# Engineering a Nanobody Interface on a RelE/ParE-Family Toxin

## The site and the starting design

The target was a type II toxin-antitoxin system toxin of the RelE/ParE family, from Acidobacteriota. Toxins of this kind are normally held in check by a partner antitoxin. The binder was a nanobody, numbered here sequentially along its chain.

Target toxin: MRDHRVEPTDKALVDAGEAYFWINEQSEGIALRWYEGLLKAFRSLEKNPLRCPLAPESAFFEEEIRQLIYGKYRILFTVEGETVFVLRVRHGAQDYLKLEENDTTEE

Starting nanobody: QVQLAESGGGLVQPGGSLRLSCSASGGISRILFMGWYRQAPGKQRELVASIIGYRDTDTNYADSVKGRFTISRDNVEKRVYLEMNNLKPEDTAVYYCNALDLDGHYWGQGTQVTVSS

Computed backbone of the complex, before any changes:
């Protein structure tokens, strides 16, 4: 029996698709297995999502952002009541998310 | 129970066209991947075309079909299509649709496409 409903946001799904395409360019046939595993990782958050530690991004946002590690990727999510919102899927080598206003400006 | 059903297969001459359709029924939730695979006799099943995530433009094609095949979907009717143009004998195969949601990975039973004179 699950404790929570998992809801991937549009931004998380765009992230996942971009990662899929990148992996598929590197190795044909692996990307779908990776994507399926990613979705199973999302589903795992139905139970005890608070087991996952706070992400470094929590220091920059008004809400507790937690992370689940999936291979080389970090799944960023929040828990609001009985719902887990999957916010982003970021490669572990990427810089942490910030509250900075303009994505087109280098930092 | 989620079920996928393919249609539109058949016999066609080289250079011809076919349109495959796949419909989903049952309790499938938010679809996060839809695609077409094919399997020719004696060969492994291979991905032909797919739509990843929720954007209809996030598409992928096998090199052997680029420029000839087009995948599309109707999110309201829960259908995916494969427009196949300029068909070649090497496109002969059983074509399967598949879909992923958070709960599972679903396959249809397949539809035969035969390209022969």
């Amino acid at each position: 029996m699950r404790d929570h409903r998992v809801e991937p946001t549009d931004k998380a799904l765009v992230d996942a698709g971009e990662a899929y395409f990148w992996i598929n360019e590197q190795s044909e046939g692996i990307a779908l297995r990776w994507y399926e595993g990613l979705l199973k990782a999302f589903r795992s958050l139905e139970k005890n999502p608070l087991r996952c530690p706070l992400a470094p991004e929590s220091a920059f946002f008004e809400e507790e952002i937690r992370q689940l590690i999936y291979g080389k990727y970090r799944i960023l999510f929040t828990v609001e009541g009985e719902t887990v919102f999957v916010l982003r899927v970021r490669h572990g080598a990427q810089d942490y998310l910030k509250l900075e206003e303009n994505d087109t400006t280098e930092e | 129970q989620v079920q996928l059903a393919e249609s539109g297969g058949g016999l066609v001459q080289p250079g011809g066209s076919l349109r495959l359709s796949c419909s989903a029924s049952g309790g499938i939730s938010r679809i996060l991947f839809m695609g077409w695979y094919r399997q020719a006799p004696g060969k492994q099943r291979e991905l032909v075309a797919s739509i990843i995530g929720y954007r209809d433009t996030d598409t992928n094609y096998a090199d052997s079909v680029k420029g000839r095949f087009t995948i599309s979907r109707d999110n309201v009717e829960k259908r995916v299509y494969l427009e196949m143009n300029n068909l070649k004998p090497e496109d002969t195969a059983v074509y399967y649709c598949n879909a992923l949601d958070l709960d599972g990975h679903y396959w249809g039973q397949g539809t035969q496409v035969t390209v022969s004179s």

All structures and outcomes below were computed; none was measured in an assay.

The site lay mostly on the toxin's helices. Nonpolar and aromatic residues (L13, V14, Y20, F21, L32, Y35, L39 and F42) were interspersed with acidic ones (D10, E18, E36 and E46), with R43 as a basic exception. All three CDRs of the nanobody took part. In CDR1, R30 paired with the target's D10, while L32 and F33 packed on helix side chains. In CDR2, I52 and Y54 supplied most of the packing. In CDR3, L100, L102, D103 and H105 lay along the stretch from Y35 to E46. Each candidate below is compared with the parent, meaning the best design up to that point.

## CDR1 and CDR2 against the helices

The first candidate carried T59->I. T59, late in CDR2, made only slight contact with the target's F21. Predicted affinity after T59->I stood far below that of the parent. I59 touched F21 no more than T59 had, and the neighbouring I52 lost its own packing on F21. The larger, nonpolar side chain may have disturbed that neighbour.

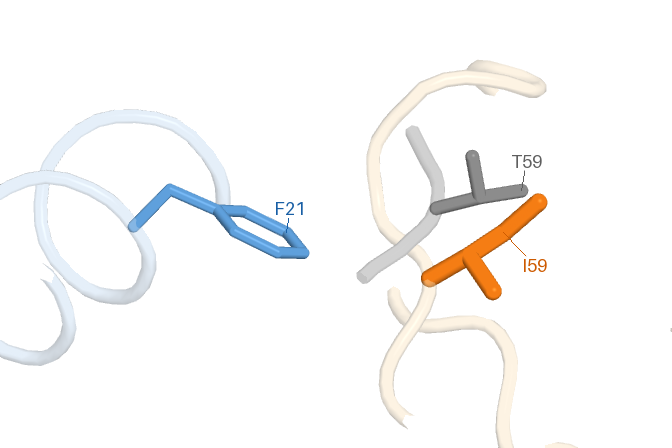
T59->I in close-up, with the old side chain in gray, the new one in orange and the target's F21 in blue. Throughout, dashed lines are the polar contacts of just the one model drawn; the discussion ignores those that don't recur across predictions.

The next candidate, F33->H, altered the centre of the CDR1 contact, where F33 packed on the target's Y20, L32 and Y35. Where this change was made, the binder's predicted affinity slipped by a wide margin. The model could not place H33 reliably, so no new contacts can be read. Histidine is more polar than phenylalanine, which probably suits these largely nonpolar neighbours less well.

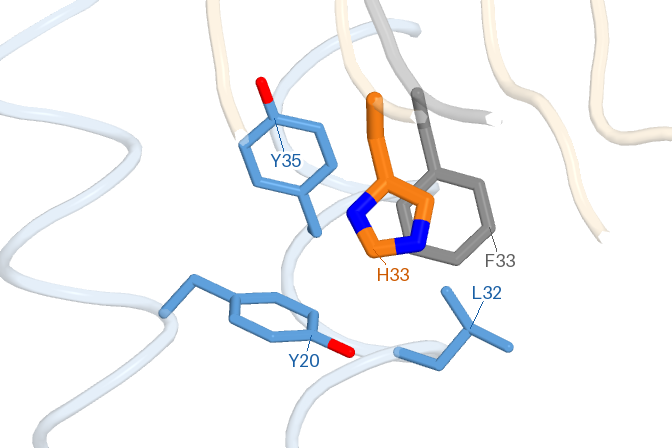
F33->H in close-up, with target residues Y20, L32 and Y35.

F33->E was tried at the same position, against the same three contacts. Relative to the parent, it made the candidate a much poorer predicted binder of the target. E33 kept no lasting contact. R55 gained packing and a salt bridge with E18, and R30 packed on L13, but I52 and D58 both lost F21, and L100 lost E36. A charged side chain among Y20, L32 and Y35 is the likely problem.

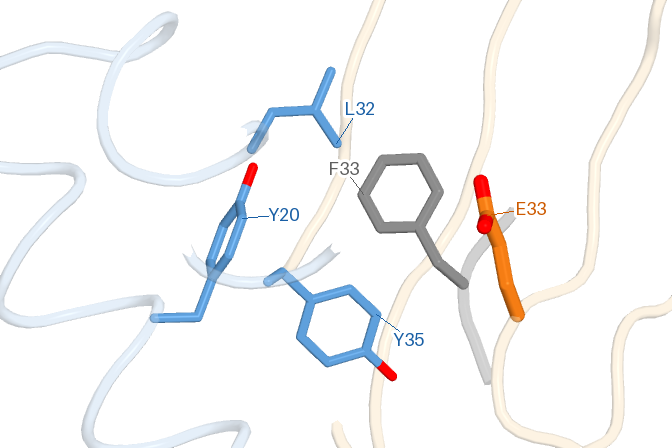
F33->E in close-up, with target residues Y20, L32 and Y35.

In Y54->R, the change fell in CDR2, where Y54 packed on D10, L13 and V14 of the target. For this candidate, the model expected binding to fall sharply. R54 had no trustworthy placement. Arginine could in principle have paired with D10, but it lacks the aromatic ring that had covered L13 and V14, and this may have mattered more.

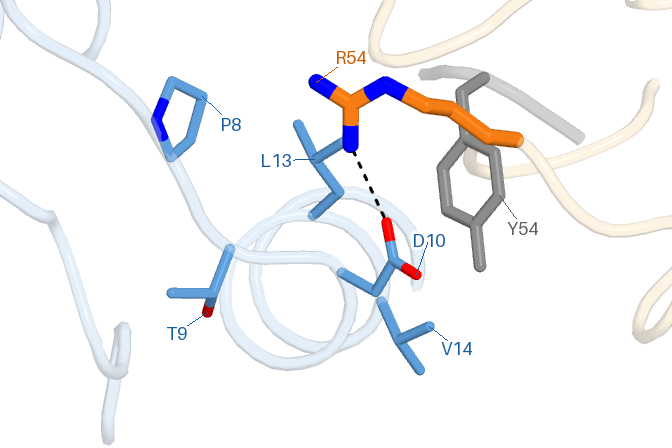
Y54->R in close-up, with target residues P8, T9, D10, L13 and V14.

G53->I put a branched side chain beside Y54, at a glycine that only brushed the target's Y35. Probably, by the model's estimate, the change left the nanobody binding the target much less tightly. The whole pose shifted, and I53 found no stable partner. The binder's L32 lost its backbone hydrogen bond to Y35 and its packing on L39, while F33 lost the target's L32. D58 also came near E18, a like charge. The added bulk at a glycine position plausibly forced the shift.

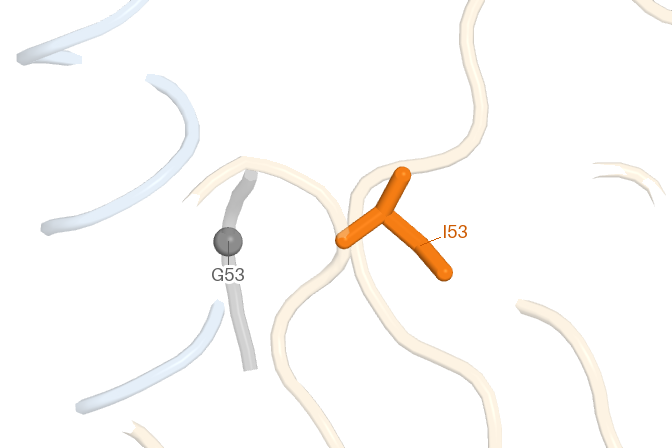
G53->I in close-up, the old binder laid onto the new pose, with no target residue near enough to be drawn.

The next candidate combined F33->L, S50->Q and G53->P. F33 packed on Y20, L32 and Y35, while S50 and G53 made only marginal contact, with Y20 and Y35 respectively. Predicted affinity after the three changes stood far below that of the parent. None of the new side chains was placed with confidence, so the loss cannot be assigned to any one of them. Replacing the aromatic ring of F33 may have contributed.

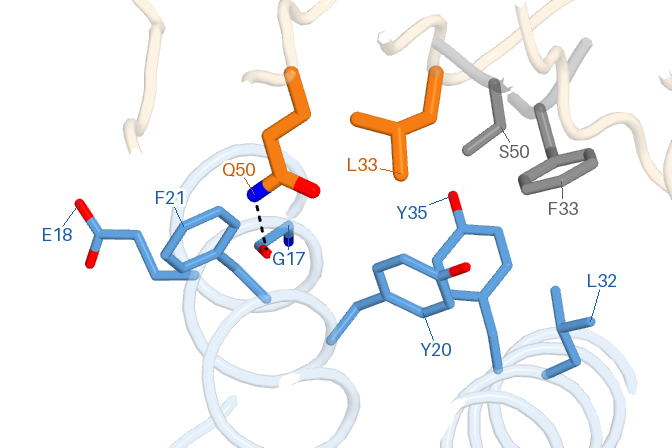
F33->L and S50->Q in close-up, with target residues G17, E18, Y20, F21, L32 and Y35.

## CDR3 at E36 and the surrounding loops

H105->K changed a CDR3 residue that packed on the target's E36 and formed a hydrogen bond with it. Where this change was made, the binder's predicted affinity climbed. K105 formed a salt bridge with E36, a natural match for a positively charged side chain beside a negative one. R55 also gained a salt bridge with E18, R30 packed on L13, and the backbone of G53 bonded to Y35, while L100 lost E36. K105 was carried forward into the new parent.

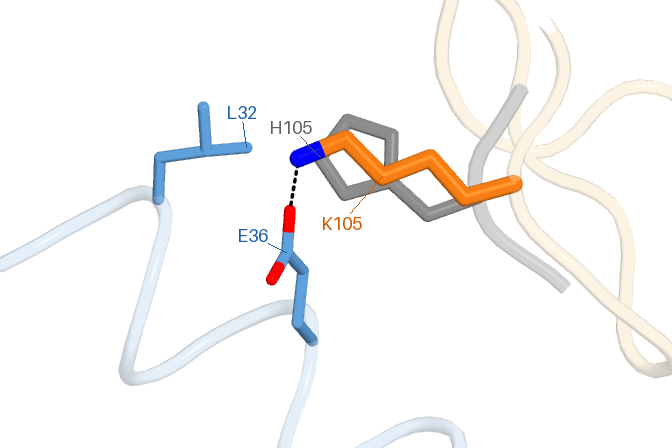
H105->K in close-up, with target residues L32 and E36.

The following candidate combined F33->I, D58->E and K105->E. In the parent, F33 packed on the target's L32, D58 on F21, and K105 held its salt bridge with E36. Relative to the parent, the three changes made a much poorer predicted binder of the target. The modelled placements were too uncertain to interpret. E105 would exchange an attraction to E36 for a repulsion, a likely contributor, though the candidate did not isolate it.

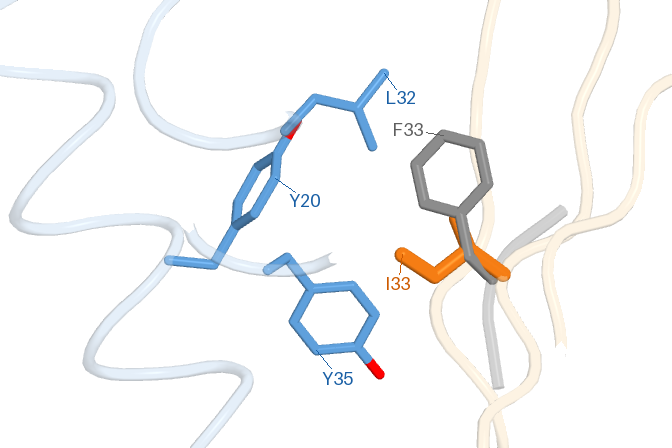
F33->I in close-up, laid onto the earlier design's pose, with target residues Y20, L32 and Y35.

D58->E was then tested alone, at the CDR2 position where D58 packed on F21. For this candidate, the model expected binding to fall steeply. E58 still packed on F21, but I52 no longer did, R30 lost L13, and the backbone bond from G53 to Y35 disappeared. New packing by L100 on Y35 and by K105 on E36 did not compensate. Charge was unchanged, so the extra length of glutamate is the simplest suspect.

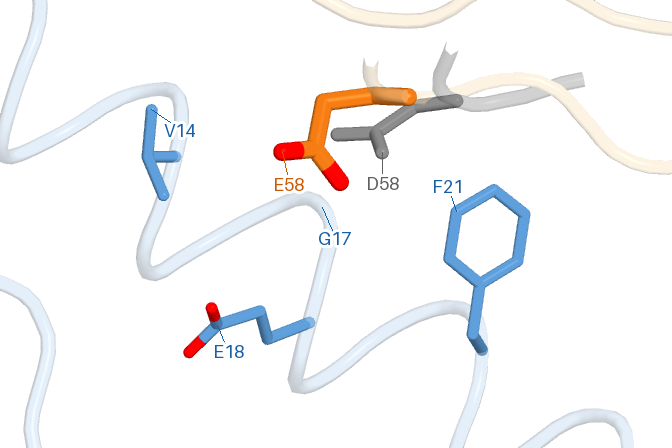
D58->E in close-up, with target residues V14, G17, E18 and F21.

Another candidate joined L32->W, Y54->V and L102->Q. The binder's L32 packed on L13 and L39 and bonded to Y35 through its backbone. Y54 packed on D10, L13 and V14, with a hydrogen bond to D10, and L102 packed on V6, L39, F42 and R43. Probably, on the model's reckoning, the changes left the nanobody binding the target far less tightly. No side chain was placed dependably. Polar glutamine in place of L102 looks poorly suited to L39 and F42, but the three effects cannot be separated.

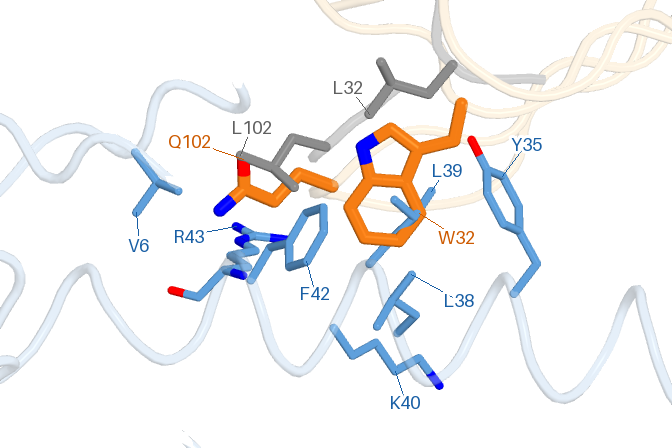
L32->W and L102->Q in close-up, laid onto the earlier design's pose, with target residues V6, Y35, L38, L39, K40, F42 and R43.

## The tip of CDR2 and the length of CDR3

The next candidate combined Y54->F, L100->I and D103->E. Y54 had the contacts just described, and L100 packed on L39. D103 joined R43 by a salt bridge and a backbone hydrogen bond, with the like charge of E46 close by. Predicted affinity after the three changes stood above that of the parent. F54 kept the packing on D10, L13 and V14 without the hydrogen bond to D10, I100 packed on E36 instead of L39, and E103 preserved all of D103's interactions. R55 lost its salt bridge with E18. The retained aromatic ring at 54 may have helped, but the gain belongs to the set. All three changes were carried forward.

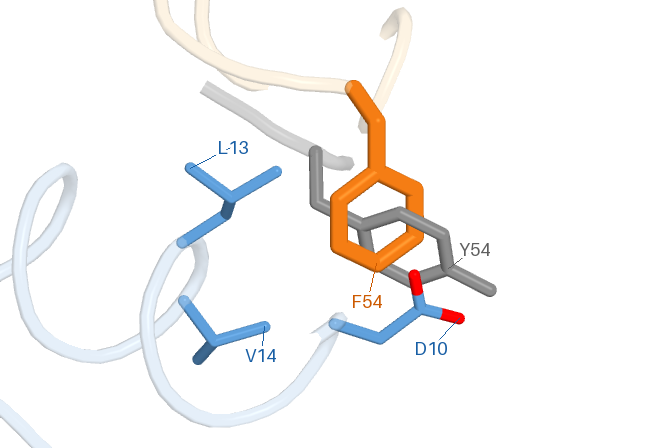
Y54->F in close-up, with target residues D10, L13 and V14.

R55->E, I100->L and L102->K came next. R55 packed on V14, I100 on E36, and L102 on V6, L39, F42 and R43. Where these changes were made, the binder's predicted affinity slipped a long way. Again the model offered no firm placement for the new residues. Lysine at 102 would bring positive charge towards R43 and into nonpolar surroundings, one possible cause among three.

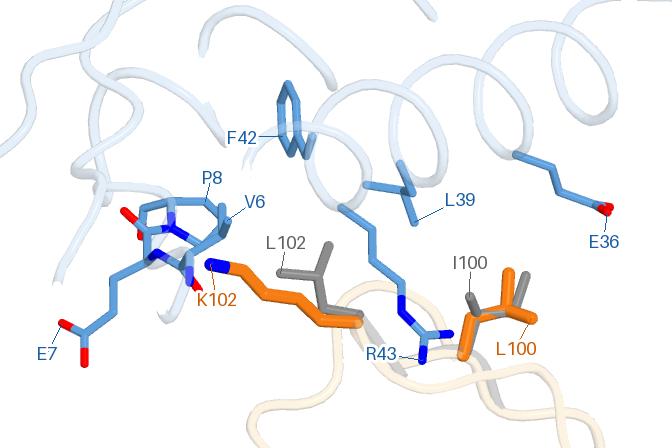
I100->L and L102->K in close-up, laid onto the earlier design's pose, with target residues V6, E7, P8, E36, L39, F42 and R43.

Another triple candidate carried F54->K, D58->F and L102->D. F54 packed on D10, L13 and V14, D58 on F21, and L102 on V6, L39, F42 and R43. Relative to the parent, it was a far poorer predicted binder of the target. The new contacts could not be resolved. Two nonpolar side chains had been replaced by charged ones, which probably weakened the packing, though the share of each change is unknown.

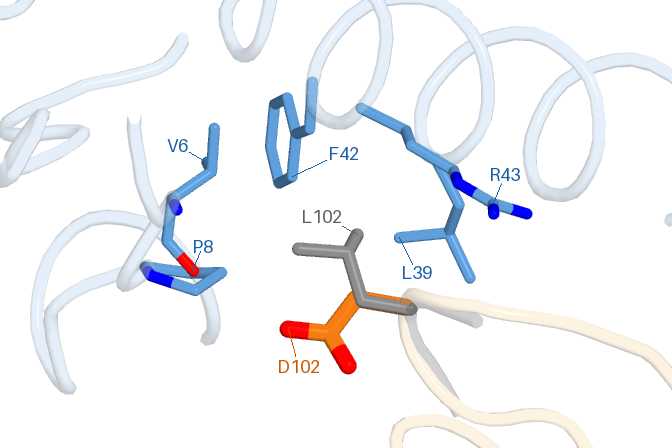
L102->D in close-up, laid onto the earlier design's pose, with target residues V6, P8, L39, F42 and R43.

I100->T was a single change in CDR3, where I100 packed on E36. For this candidate, the model expected binding to fall. T100 lost E36 and only skimmed L39, although N60 gained a hydrogen bond to N24. Threonine is more polar than isoleucine and offers less nonpolar surface, which may explain the weaker packing.

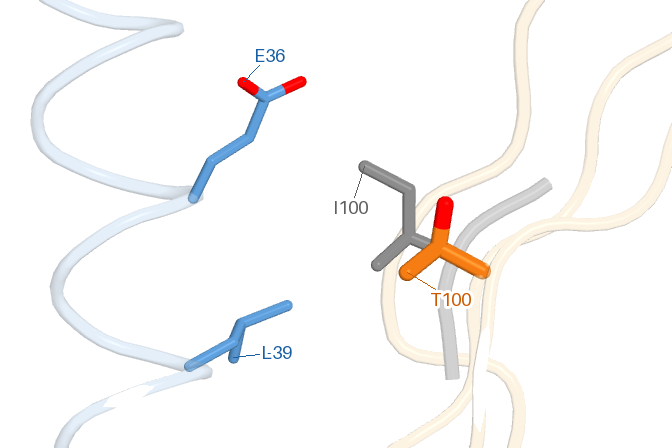
I100->T in close-up, with target residues E36 and L39.

## From the centre of CDR1 to the F21 edge

One candidate combined F33->L, T59->P and I100->M. F33 packed on the target's L32 and Y35, T59 lightly met F21, and I100 packed on E36. Probably, as modelled, the changes left the nanobody binding the target much less tightly. Yet contacts were gained: L33 added E36, M100 added L39 and K40, L47 packed on the target's L32, K66 formed a salt bridge with E28, and the backbone of L102 bonded to R43. Against these, P59 lost its touch on F21, and I52 lost its packing there. The contacts do not clearly explain so large a fall.

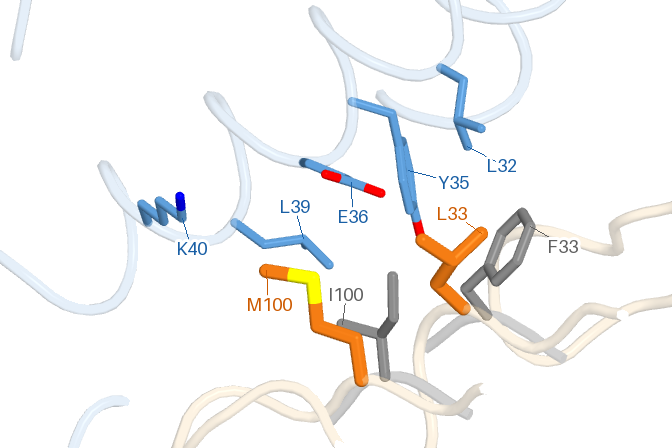
F33->L and I100->M in close-up, with target residues L32, Y35, E36, L39 and K40.

R30->F, L32->N and D58->F were then combined. R30 bonded to the backbone of P8, formed a salt bridge with D10 and packed on L13. The binder's L32 packed on L13 and L39 and bonded to Y35 through its backbone, and D58 packed on F21. Predicted affinity after these changes stood far below that of the parent. F30 held no lasting contact, and N32 packed on L13 and Y35 but lost L39 and the backbone bond. F58 spread over G17, E18 and F21, while I52 exchanged F21 for G17, and F54 and R55 lost V14. F33 gained Y20 and L47 gained E28. Losing the positive charge opposite D10 is a plausible part of the cost.

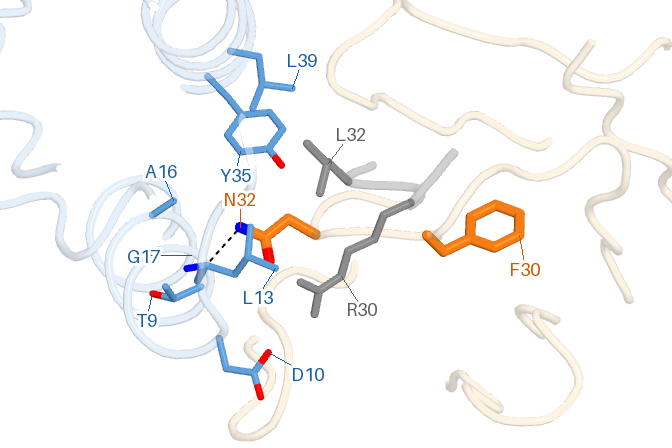
R30->F and L32->N in close-up, with target residues T9, D10, L13, A16, G17, Y35 and L39.

R30->Y, I52->R and D58->E formed the next candidate. R30 had the same P8, D10 and L13 contacts, I52 packed on Y20, F21 and Y35, and D58 packed on F21. Where these changes were made, the binder's predicted affinity slipped severely. No reliable placement emerged for any of them. R52 would set a charge among aromatic residues, and Y30 would give up the charge opposite D10; either could have contributed.

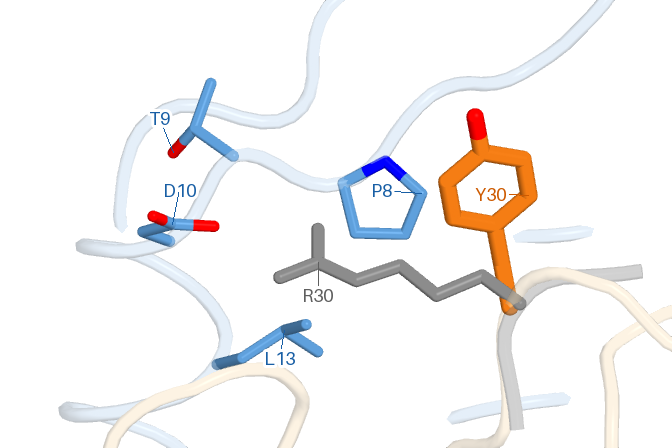
R30->Y in close-up, laid onto the earlier design's pose, with target residues P8, T9, D10 and L13.

D58->Y tested position 58 alone once more, where D58 packed on F21. Relative to the parent, it made a much poorer predicted binder of the target. Y58 packed on G17, E18 and F21, and N60 gained a hydrogen bond to N24, but I52 lost F21 and R55 lost V14. Extra contact at 58 was therefore no benefit, perhaps because the larger side chain displaced its neighbours.

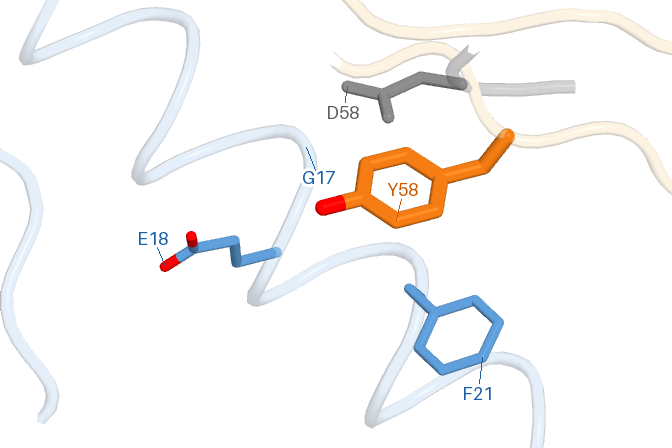
D58->Y in close-up, with target residues G17, E18 and F21.

## The final design

The best design was thus the parent carrying H105->K, Y54->F, L100->I and D103->E, predicted to bind far better than the starting nanobody.

Final nanobody: QVQLAESGGGLVQPGGSLRLSCSASGGISRILFMGWYRQAPGKQRELVASIIGFRDTDTNYADSVKGRFTISRDNVEKRVYLEMNNLKPEDTAVYYCNAIDLEGKYWGQGTQVTVSS

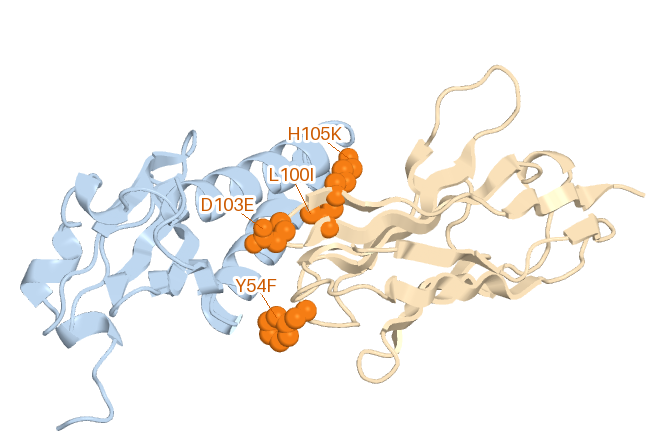
The whole final complex, target in pale blue and binder in pale orange, with the side chains that differ from the start shown as orange spheres.

## What this target wants from a binder

The predictions favored a nonpolar core bordered by well-matched charges. At 33, phenylalanine among the target's Y20, L32 and Y35 was the best choice tried: histidine and glutamate each failed alone, while leucine and isoleucine failed only in combinations. At 54, an aromatic ring over L13 and V14 was favored. Arginine alone was costly, whereas phenylalanine belonged to an improved set even without the hydrogen bond to D10.

In CDR3, lysine at 105 suited E36, the clearest single gain. Isoleucine at 100 was preferred to threonine, and glutamate at 103 kept the pairing with R43 within a successful set. Leucine at 102 packed on V6, L39, F42 and R43; its polar and charged replacements all came in poorly predicted combinations, so the preference is likely but not isolated. The same caution applies to keeping R30 opposite D10, and L32 and I52 on their nonpolar partners.

The predictions also advised against enlarging the small CDR2 residues. Isoleucine at 53 or 59, and glutamate or tyrosine at 58, were each strongly unfavorable alone. In the changes at 58 and 59, I52 lost its packing on F21, so a design that gains contact at this edge should be checked for what its neighbours give up.